# Supplementary Note: Sequence Changes in a Helical Minibinder Against a Putative Dehydratase

An arginine at the start of a helix is the most distinctive residue of this site: a positive charge on an otherwise largely greasy surface. It belongs to a putative beta-hydroxyacyl-[acyl-carrier-protein] dehydratase from Planctomycetota. Enzymes of this family take part in fatty acid synthesis.

Target sequence: MRWIWLDRILELEPRRRCVAVRAVTLGEDVMHDHFPASPPDARGVARPRPPLRRPLPCMPRTLIIEGMAQTAGILVGHADDFQQKVILAKIGRASFTDALAVPGTTLRHTATIDRLDDGGASTAGTVELLHPDGRGPEPLAEVELMFSHVDRNRQGLSFPEGNFVFTGQLYDLLVRSGVSVPPEQP

Starting minibinder sequence: DEEKEAIIELIYIADKVFFEEREITSDEKEILEKRFKFLKKNPKLKEKFGNALSIIIDELEEKLKNQ

The predicted pose of the binder on its target:
């Protein structure tokens, strides 16, 4: 199963900025309350599920952060032509407005590099809701992320051009978005 | 699909616990214990998570152990 929370890369400015989008749709399993009803008691009476604090359906905030992590991860990985594996080391600050990512809206992730060096990167992220009714973009979240590179021993072994092990989760997305990538390895 | 149901339940419980800044309820504790036991039996399932979701789920497991 592929676990992708982005639909398209709209903009990739090398080593600086990446913009990606994700449509929110009603048909997704994550749009539903998954807390089960309590089992029946000895008299056969089941208690109702506890009410949710936020109305459904909407995209969970945990998945909005994942979408930003994929956006920022692409930006950081692209900085060296995906020659190194990029690992998310820490979620710094993640704050949300009262806005709800309801079906029919689109999430727009904007990731920018704050720091990029041989050991890793830090990124600032903003998430906006795009509305189908022509309203301007609505602020939704700010997400700070910190990444580490998997260190390669450049004195021992080198990786050939295009021999980067790249997960299939992102390959098709990047190709469809017109982003240049190394060939996928077996 | 039991794998998908486990992942989605963890996502929703984590969303509420961390972004509504509350304790894990007794009903949620029951669910989480079942789902973390399922993850231990299915270690490759966690490879299907994204990096951010994996961090959040690990923090939820630690909160469960300490509550």

The arginine is target R61. Around it lie target loop residues W3, W5, H32, F35 and P60, the helix residues T62, I65 and E66, and the strand residues L88 and I91. The binder's first helix supplies I8, I11, Y12, D15, F19 and E20; its fourth supplies N51, A52, L53, I55 and I56. D15 and E20 both form salt bridges with R61.

No laboratory measurements were made; the structures and the binding effects are all computational predictions. Each design is compared with the parent sequence, the best found up to that point.

## Design 1: Y12->N, A52->N, I55->M

Combining Y12->N, A52->N and I55->M gives a far poorer predicted binder, so the parent sequence stays. On helix 1, Y12 hydrogen-bonds to the backbone of target V30 and H32 and packs against both and P60; N12 keeps only marginal contact with V30 and P60. On helix 4, N52 gains hydrogen bonds to T62 and E66, while M55 keeps L88 but loses I91. The smaller side chain at position 12 may contribute, but the three effects cannot be separated.

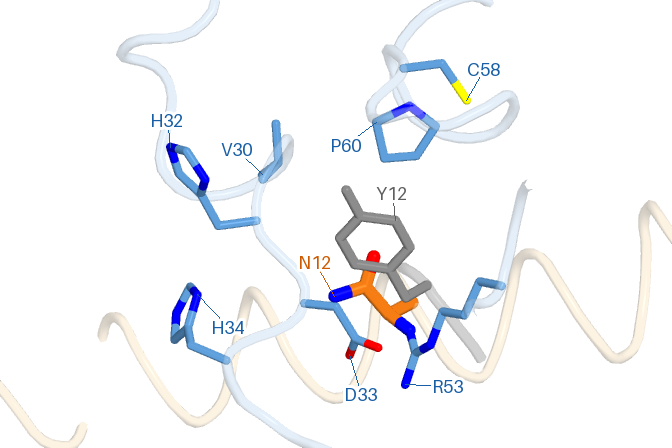
Close-up of Y12->N, with the old side chain gray, the new one orange and target residues V30, H32, D33, H34, R53, C58 and P60 blue. Dashes in these pictures mark polar contacts in a single prediction; the text goes by what most predictions agree on, which may be fewer bonds.

## Design 2: I8->A, E20->Y, I55->V

With I8->A, E20->Y and I55->V together, the modelled interface deteriorates plainly, and the parent sequence is kept. I8, on helix 1, packs against target D29 and V30; A8 has only slight contact with D33. Y20 packs on R61 and hydrogen-bonds to it, but replaces a salt bridge. V55 still reaches L88 and I91. The binder also shifts in its modelled position. Alanine's small size probably explains the lost contacts at position 8, though not necessarily the whole result.

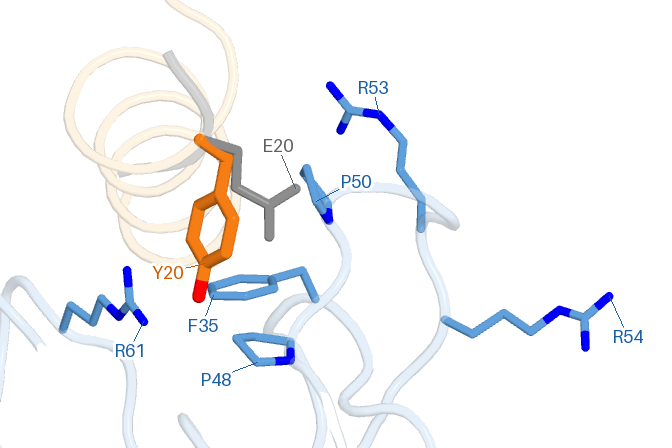
Close-up of E20->Y, with target residues F35, P48, P50, R53, R54 and R61.

## Design 3: I8->L, L53->Q, I56->L

The set I8->L, L53->Q and I56->L is predicted to be roughly neutral; the parent sequence is unchanged. L8 keeps target V30 and exchanges D29 for M1. On helix 4, Q53 retains the backbone hydrogen bond to E66 and adds side-chain hydrogen bonds to T62 and E66, besides packing on W3, T62 and L63. L56 keeps T62 and I91 but loses I65. The many new contacts of Q53 bring no predicted gain, and the contacts do not show why.

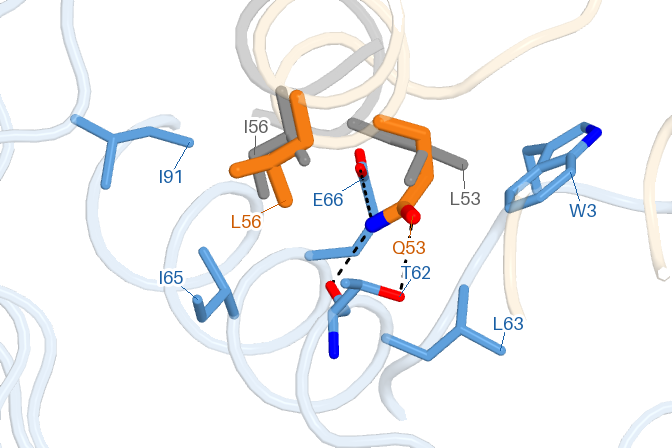
Close-up of L53->Q and I56->L, with target residues W3, T62, L63, I65, E66 and I91.

## Design 4: E9->D, Y12->E, R35->Y

Carrying E9->D, Y12->E and R35->Y, this design is a poorer predicted binder, and the parent sequence remains in place. Positions 9, on helix 1, and 35, on helix 2, have no lasting target contact before or after. Y12 loses its hydrogen bonds to the backbone of target V30 and H32, and E12 only grazes V30 and P60. Suspicion therefore falls on Y12->E: glutamate has no aromatic ring to fill the space. This remains an inference, since the substitution is not tested alone.

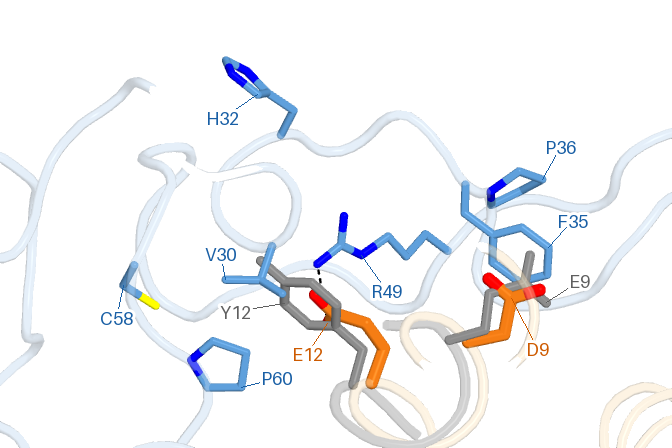
Close-up of Y12->E and E9->D, with target residues V30, H32, F35, P36, R49, C58 and P60.

## Design 5: E20->K, R22->Y, I55->T

Substitutions E20->K, R22->Y and I55->T are together predicted to destabilize the complex strongly, leaving the parent sequence as it was. E20 forms a salt bridge with target R61 from the end of helix 1; K20 makes no steady contact. Position 22, in the following loop, touches nothing lasting in either form. On helix 4, T55 retains I91 but loses L88. A likely factor is the reversed charge at position 20, since lysine cannot pair with an arginine, but I55->T may also contribute.

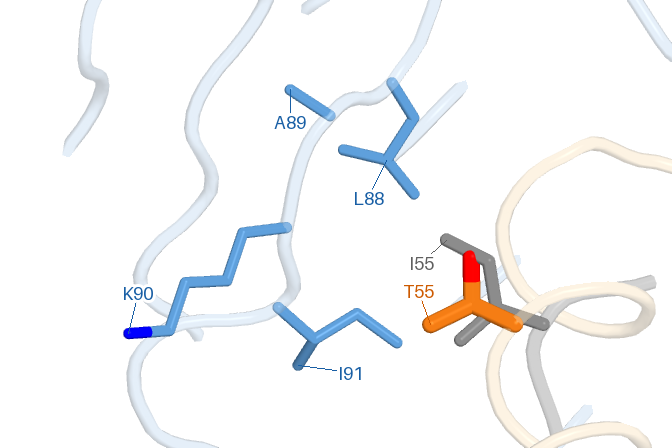
Close-up of I55->T, with target residues L88, A89, K90 and I91.

## Design 6: I8->V, A14->E, D15->V

Introducing I8->V, A14->E and D15->V produces a far poorer predicted binder, so nothing is carried forward. In the parent sequence, I8 packs on target D29 and V30, A14 lies near T62, and D15 joins R61 through a salt bridge and a hydrogen bond to its backbone. The model does not place the changed binder reliably, so its new contacts cannot be read. Valine's lack of charge removes any salt bridge from position 15, a plausible but unisolated part of the loss.

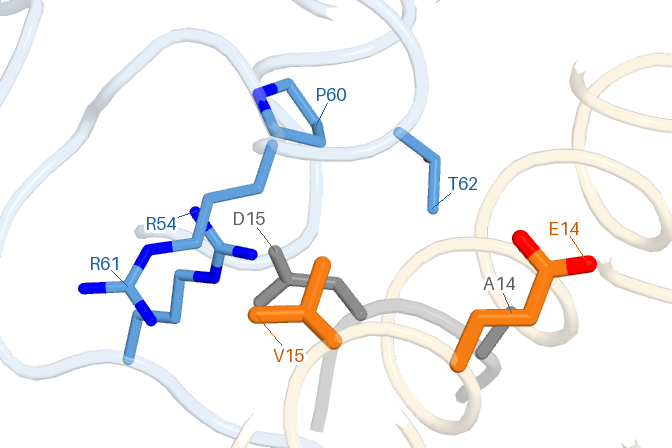
Close-up of D15->V and A14->E, with target residues R54, P60, R61 and T62.

## Design 7: E9->D, R22->E, E28->D

Together, E9->D, R22->E and E28->D are predicted to be harmless, with no clear change, and the parent sequence stands. These residues have no lasting target contact beforehand. Now D9 forms a salt bridge with target R49 and E22 one with R53, while D28 merely brushes P50. Elsewhere, D15 exchanges its salt bridge with R61 for hydrogen bonds to T62. The new charge pairs may be offset by that loss, which would fit the flat result.

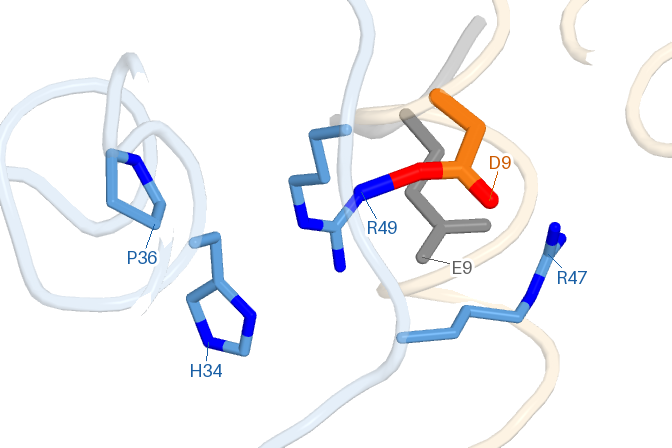
Close-up of E9->D, with target residues H34, P36, R47 and R49.

## Design 8: I8->W, Y12->L, F19->L

Once I8->W, Y12->L and F19->L are made on helix 1, the modelled interface deteriorates plainly; the parent sequence is retained. W8 keeps target D29 and V30 and adds W3 and W5. L19 holds the same neighbors as F19: R61, I65 and F96. L12 packs on H34 and P60 but loses the hydrogen bonds to the backbone of V30 and H32, as a nonpolar side chain must. That loss may outweigh the extra packing at position 8, though the combination leaves this open.

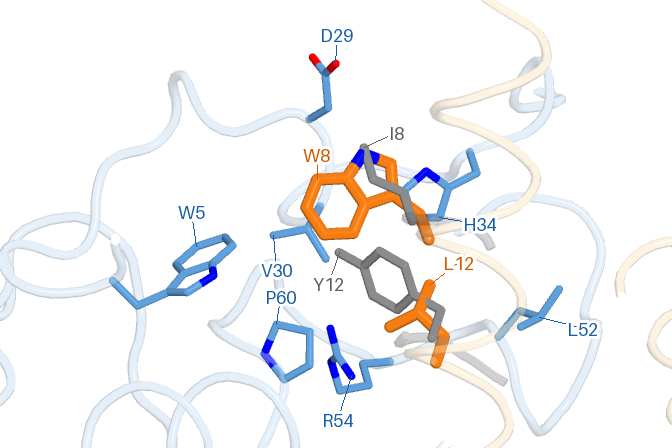
Close-up of Y12->L and I8->W, with target residues W5, D29, V30, H34, L52, R54 and P60.

## Design 9: Y12->S, D15->W, N51->V

The trio Y12->S, D15->W and N51->V makes a far poorer predicted binder, and the parent sequence is not replaced. S12 leaves target V30, H32 and P60 and touches L52 instead. W15 packs broadly on R54, C58, P60 and R61, but the salt bridge with R61 is gone. At the start of helix 4, V51 keeps L88 and adds F164 and a backbone hydrogen bond to E66. Tryptophan's bulk apparently does not make up for the missing acid, although Y12->S could share the blame.

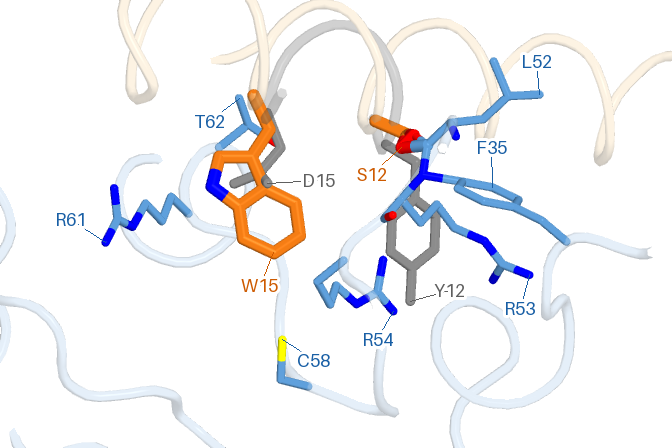
Close-up of Y12->S and D15->W, with target residues F35, L52, R53, R54, C58, R61 and T62.

## Design 10: F19->V, E28->A, K48->R

Changing F19->V, E28->A and K48->R yields a poorer predicted binder, so the parent sequence persists. Near the end of helix 1, V19 still packs on target R61 and F96 but loses I65, which F19 reaches. Position 28 has no steady contact in either form, and R48, on helix 3, gains a backbone hydrogen bond to W3. D15 also loses its salt bridge with R61. Valine's smaller size probably accounts for the lost I65 contact; its share of the overall decline is uncertain.

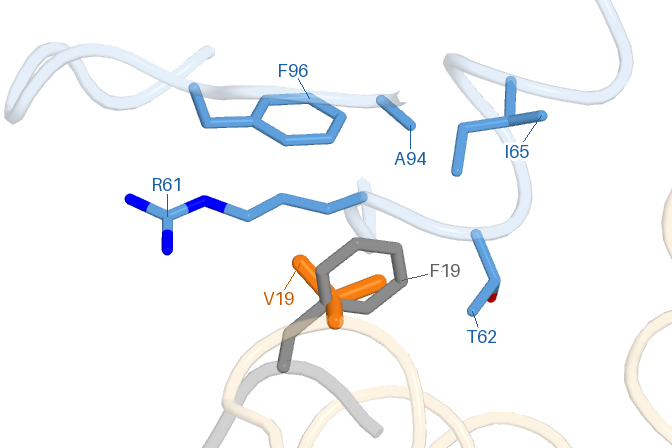
Close-up of F19->V, with target residues R61, T62, I65, A94 and F96.

## Design 11: E20->K, R22->H, G50->D

Placing E20->K, R22->H and G50->D in one design is predicted to be very harmful, and the parent sequence holds. K20 now sits near target R61, like charge facing like. H22 makes no steady contact, as before. In the loop before helix 4, D50 packs on E66 and Q70 and forms a backbone hydrogen bond to E66, but brings its negative charge close to that glutamate. The binder shifts, and D15 loses its salt bridge with R61. Charge repulsion at both places is a reasonable explanation.

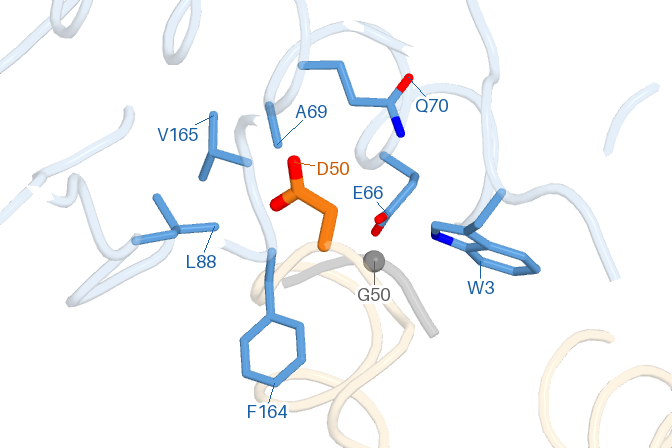
Close-up of G50->D, with target residues W3, E66, A69, Q70, L88, F164 and V165.

## Design 12: E9->D, Y12->H, N51->E

With E9->D, Y12->H and N51->E, the complex is predicted to be plainly more stable, and this design becomes the parent sequence. D9 hydrogen-bonds to target H34. H12 retains the hydrogen bond to the backbone of V30 and packs on H32, D33 and P60. E51 packs on I87 and L88 and hydrogen-bonds to the backbone of L88, where N51 only packs. Histidine, both aromatic and polar, plausibly preserves much of tyrosine's role; the gain cannot be assigned to one substitution.

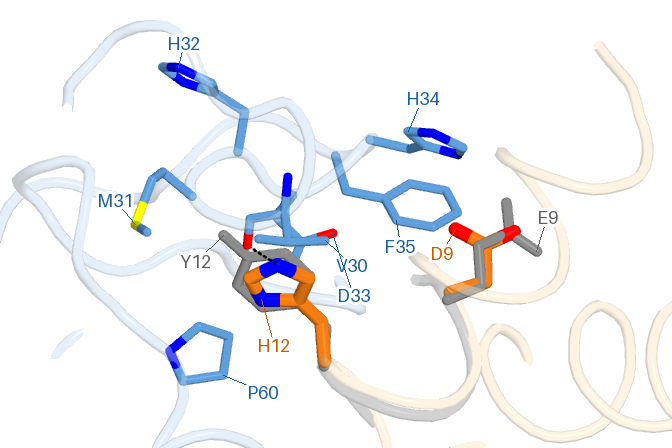
Close-up of Y12->H and E9->D, with target residues V30, M31, H32, D33, H34, F35 and P60.

## Design 13: I11->L, D15->P, I55->L

Applying I11->L, D15->P and I55->L gives a far poorer predicted binder, and the parent sequence is kept. L11 preserves target P60, L63 and the backbone hydrogen bond to T62, and adds V30. L55 likewise keeps L88 and I91 and adds K90. P15, however, packs on R61 and T62 without the salt bridges D15 makes with R54 and R61. Loss of the acid is the clearest deficit, since proline carries no side-chain charge, but the substitutions are not separated.

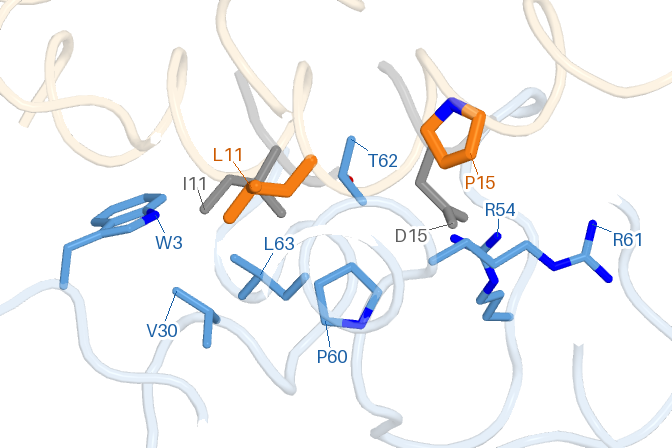
Close-up of I11->L and D15->P, with target residues W3, V30, R54, P60, R61, T62 and L63.

## Design 14: I7->V, I8->F, F49->M

Joining I7->V, I8->F and F49->M creates a better predicted binder, which takes over as the parent sequence. V7 still packs on target W3. F8 packs on W5, D29 and V30, whereas I8 meets D29 and H34. M49, on helix 3, lies only loosely near W3, W5 and E66, while neighboring L45 gains W3. The improvement comes despite K4 losing its salt bridge with D29. Phenylalanine's larger aromatic side chain may suit the tryptophan-lined patch, though the credit is shared.

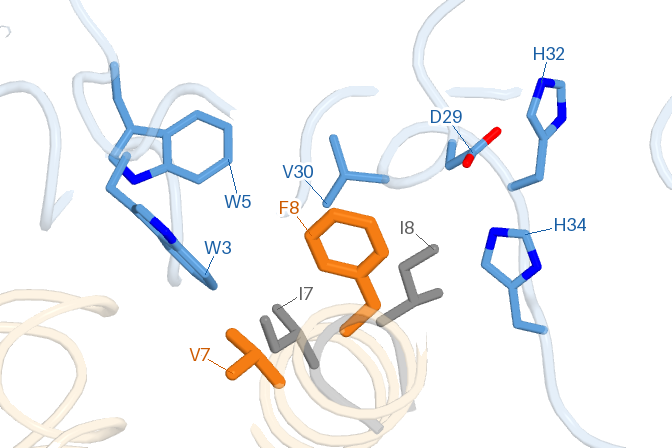
Close-up of I8->F and I7->V, with target residues W3, W5, D29, V30, H32 and H34.

## Design 15: F8->W, I11->V, K41->E

Substituting F8->W, I11->V and K41->E is predicted to make little difference, and the parent sequence stays. W8 retains target W5, D29 and V30 and adds W3 and F35. V11 keeps L63 and the backbone hydrogen bond to T62 but loses P60, consistent with its smaller side chain. Position 41, on helix 2, has no steady contact either way. H12 also loses its hydrogen bond to the backbone of H32. These gains and losses may roughly cancel.

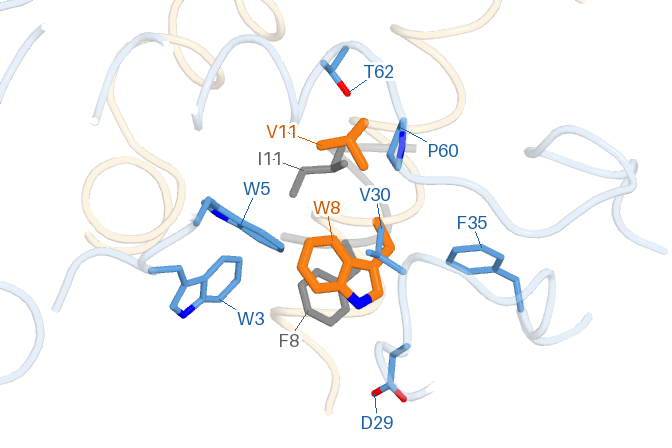
Close-up of F8->W and I11->V, with target residues W3, W5, D29, V30, F35, P60 and T62.

## Design 16: F8->I, M49->F, E51->N

Under F8->I, M49->F and E51->N, the modelled interface deteriorates plainly, so the parent sequence remains. I8 packs on target D29 and H34, giving up W5 and V30. F49 gains W3, but L45 loses it. N51 keeps L88 while losing I87, F164 and the hydrogen bond to the backbone of L88. K4 regains its salt bridge with D29, evidently without rescuing the design. The shorter side chain at position 51 may explain its reduced reach; position 8 could matter equally.

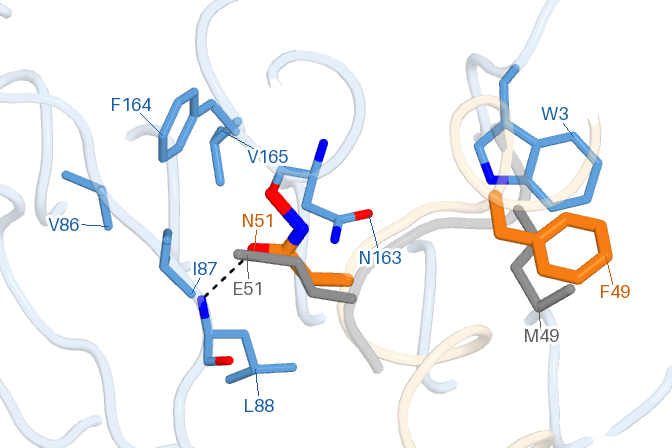
Close-up of E51->N and M49->F, with target residues W3, V86, I87, L88, N163, F164 and V165.

## Design 17: H12->L, E20->D, L53->V

Making H12->L, E20->D and L53->V leaves predicted binding about level, and the parent sequence is not displaced. L12 loses its hydrogen bonds to the backbone of target V30 and H32 and packs on F35 instead of P60. D20 forms a salt bridge with R54 rather than R61. V53 keeps T62, E66 and the backbone hydrogen bond to E66, but loses L63. D15 also gives up its salt bridge with R61. The contacts alone do not explain why these losses cost so little.

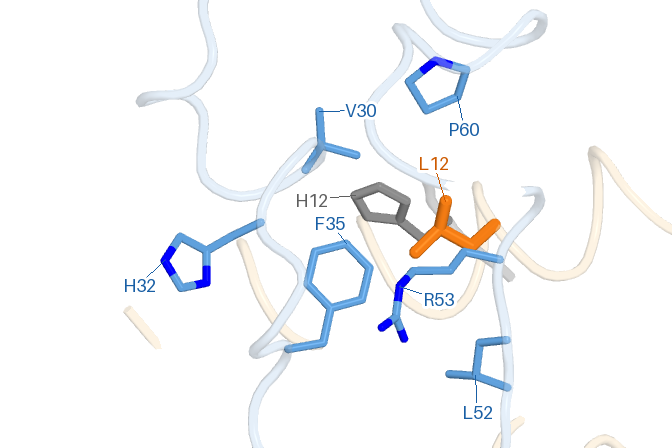
Close-up of H12->L, with target residues V30, H32, F35, L52, R53 and P60.

## The best predicted design

The parent sequence from design 14 is the overall best, and a far better predicted binder than the starting minibinder. It carries I7->V, I8->F, E9->D, Y12->H, F49->M and N51->E.

Final sequence: DEEKEAVFDLIHIADKVFFEEREITSDEKEILEKRFKFLKKNPKLKEKMGEALSIIIDELEEKLKNQ

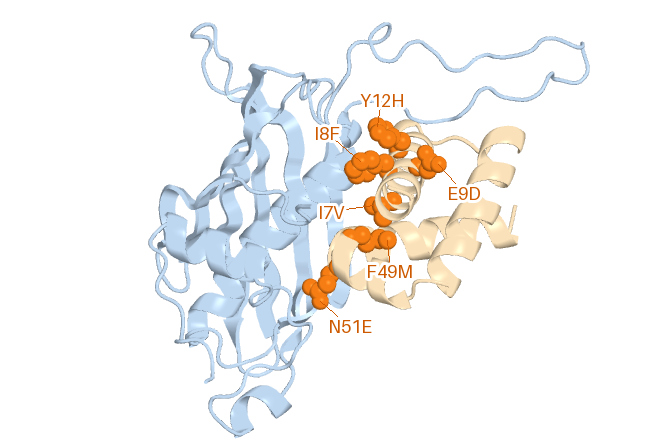
The whole final complex, with the target pale blue, the binder pale orange and the side chains that differ from the start shown as orange spheres.

## What this target wants from a binder

The predictions favor an acid at binder position 15, facing target R61. Valine, tryptophan and proline there all occur in much poorer designs, though always alongside other substitutions. Position 20 also favors an acid: aspartate appears in a neutral design, tyrosine in a poorer one and lysine in two much poorer ones. Positive charge near R61 is best avoided, as is added negative charge near E66.

At position 8, a large aromatic side chain suits target W5, D29 and V30. Phenylalanine accompanies an improvement, and its exchange for tryptophan is neutral in company; alanine and valine appear only in poorer designs. Position 12 favors histidine, which can both pack and hydrogen-bond near V30, H32 and P60. Asparagine, glutamate and serine fare poorly there in combination, while leucine gives mixed results.

On helix 4, glutamate at position 51 is favored for reaching I87 and L88. Isoleucine at position 55 is the cautious choice against L88 and I91, since every design replacing it is poorer, though none tests it alone. Phenylalanine at position 19 is similarly supported against R61, I65 and F96. Position 53 appears more tolerant: leucine, glutamine and valine all keep the backbone hydrogen bond to E66, with no clear predicted change in the designs that vary it.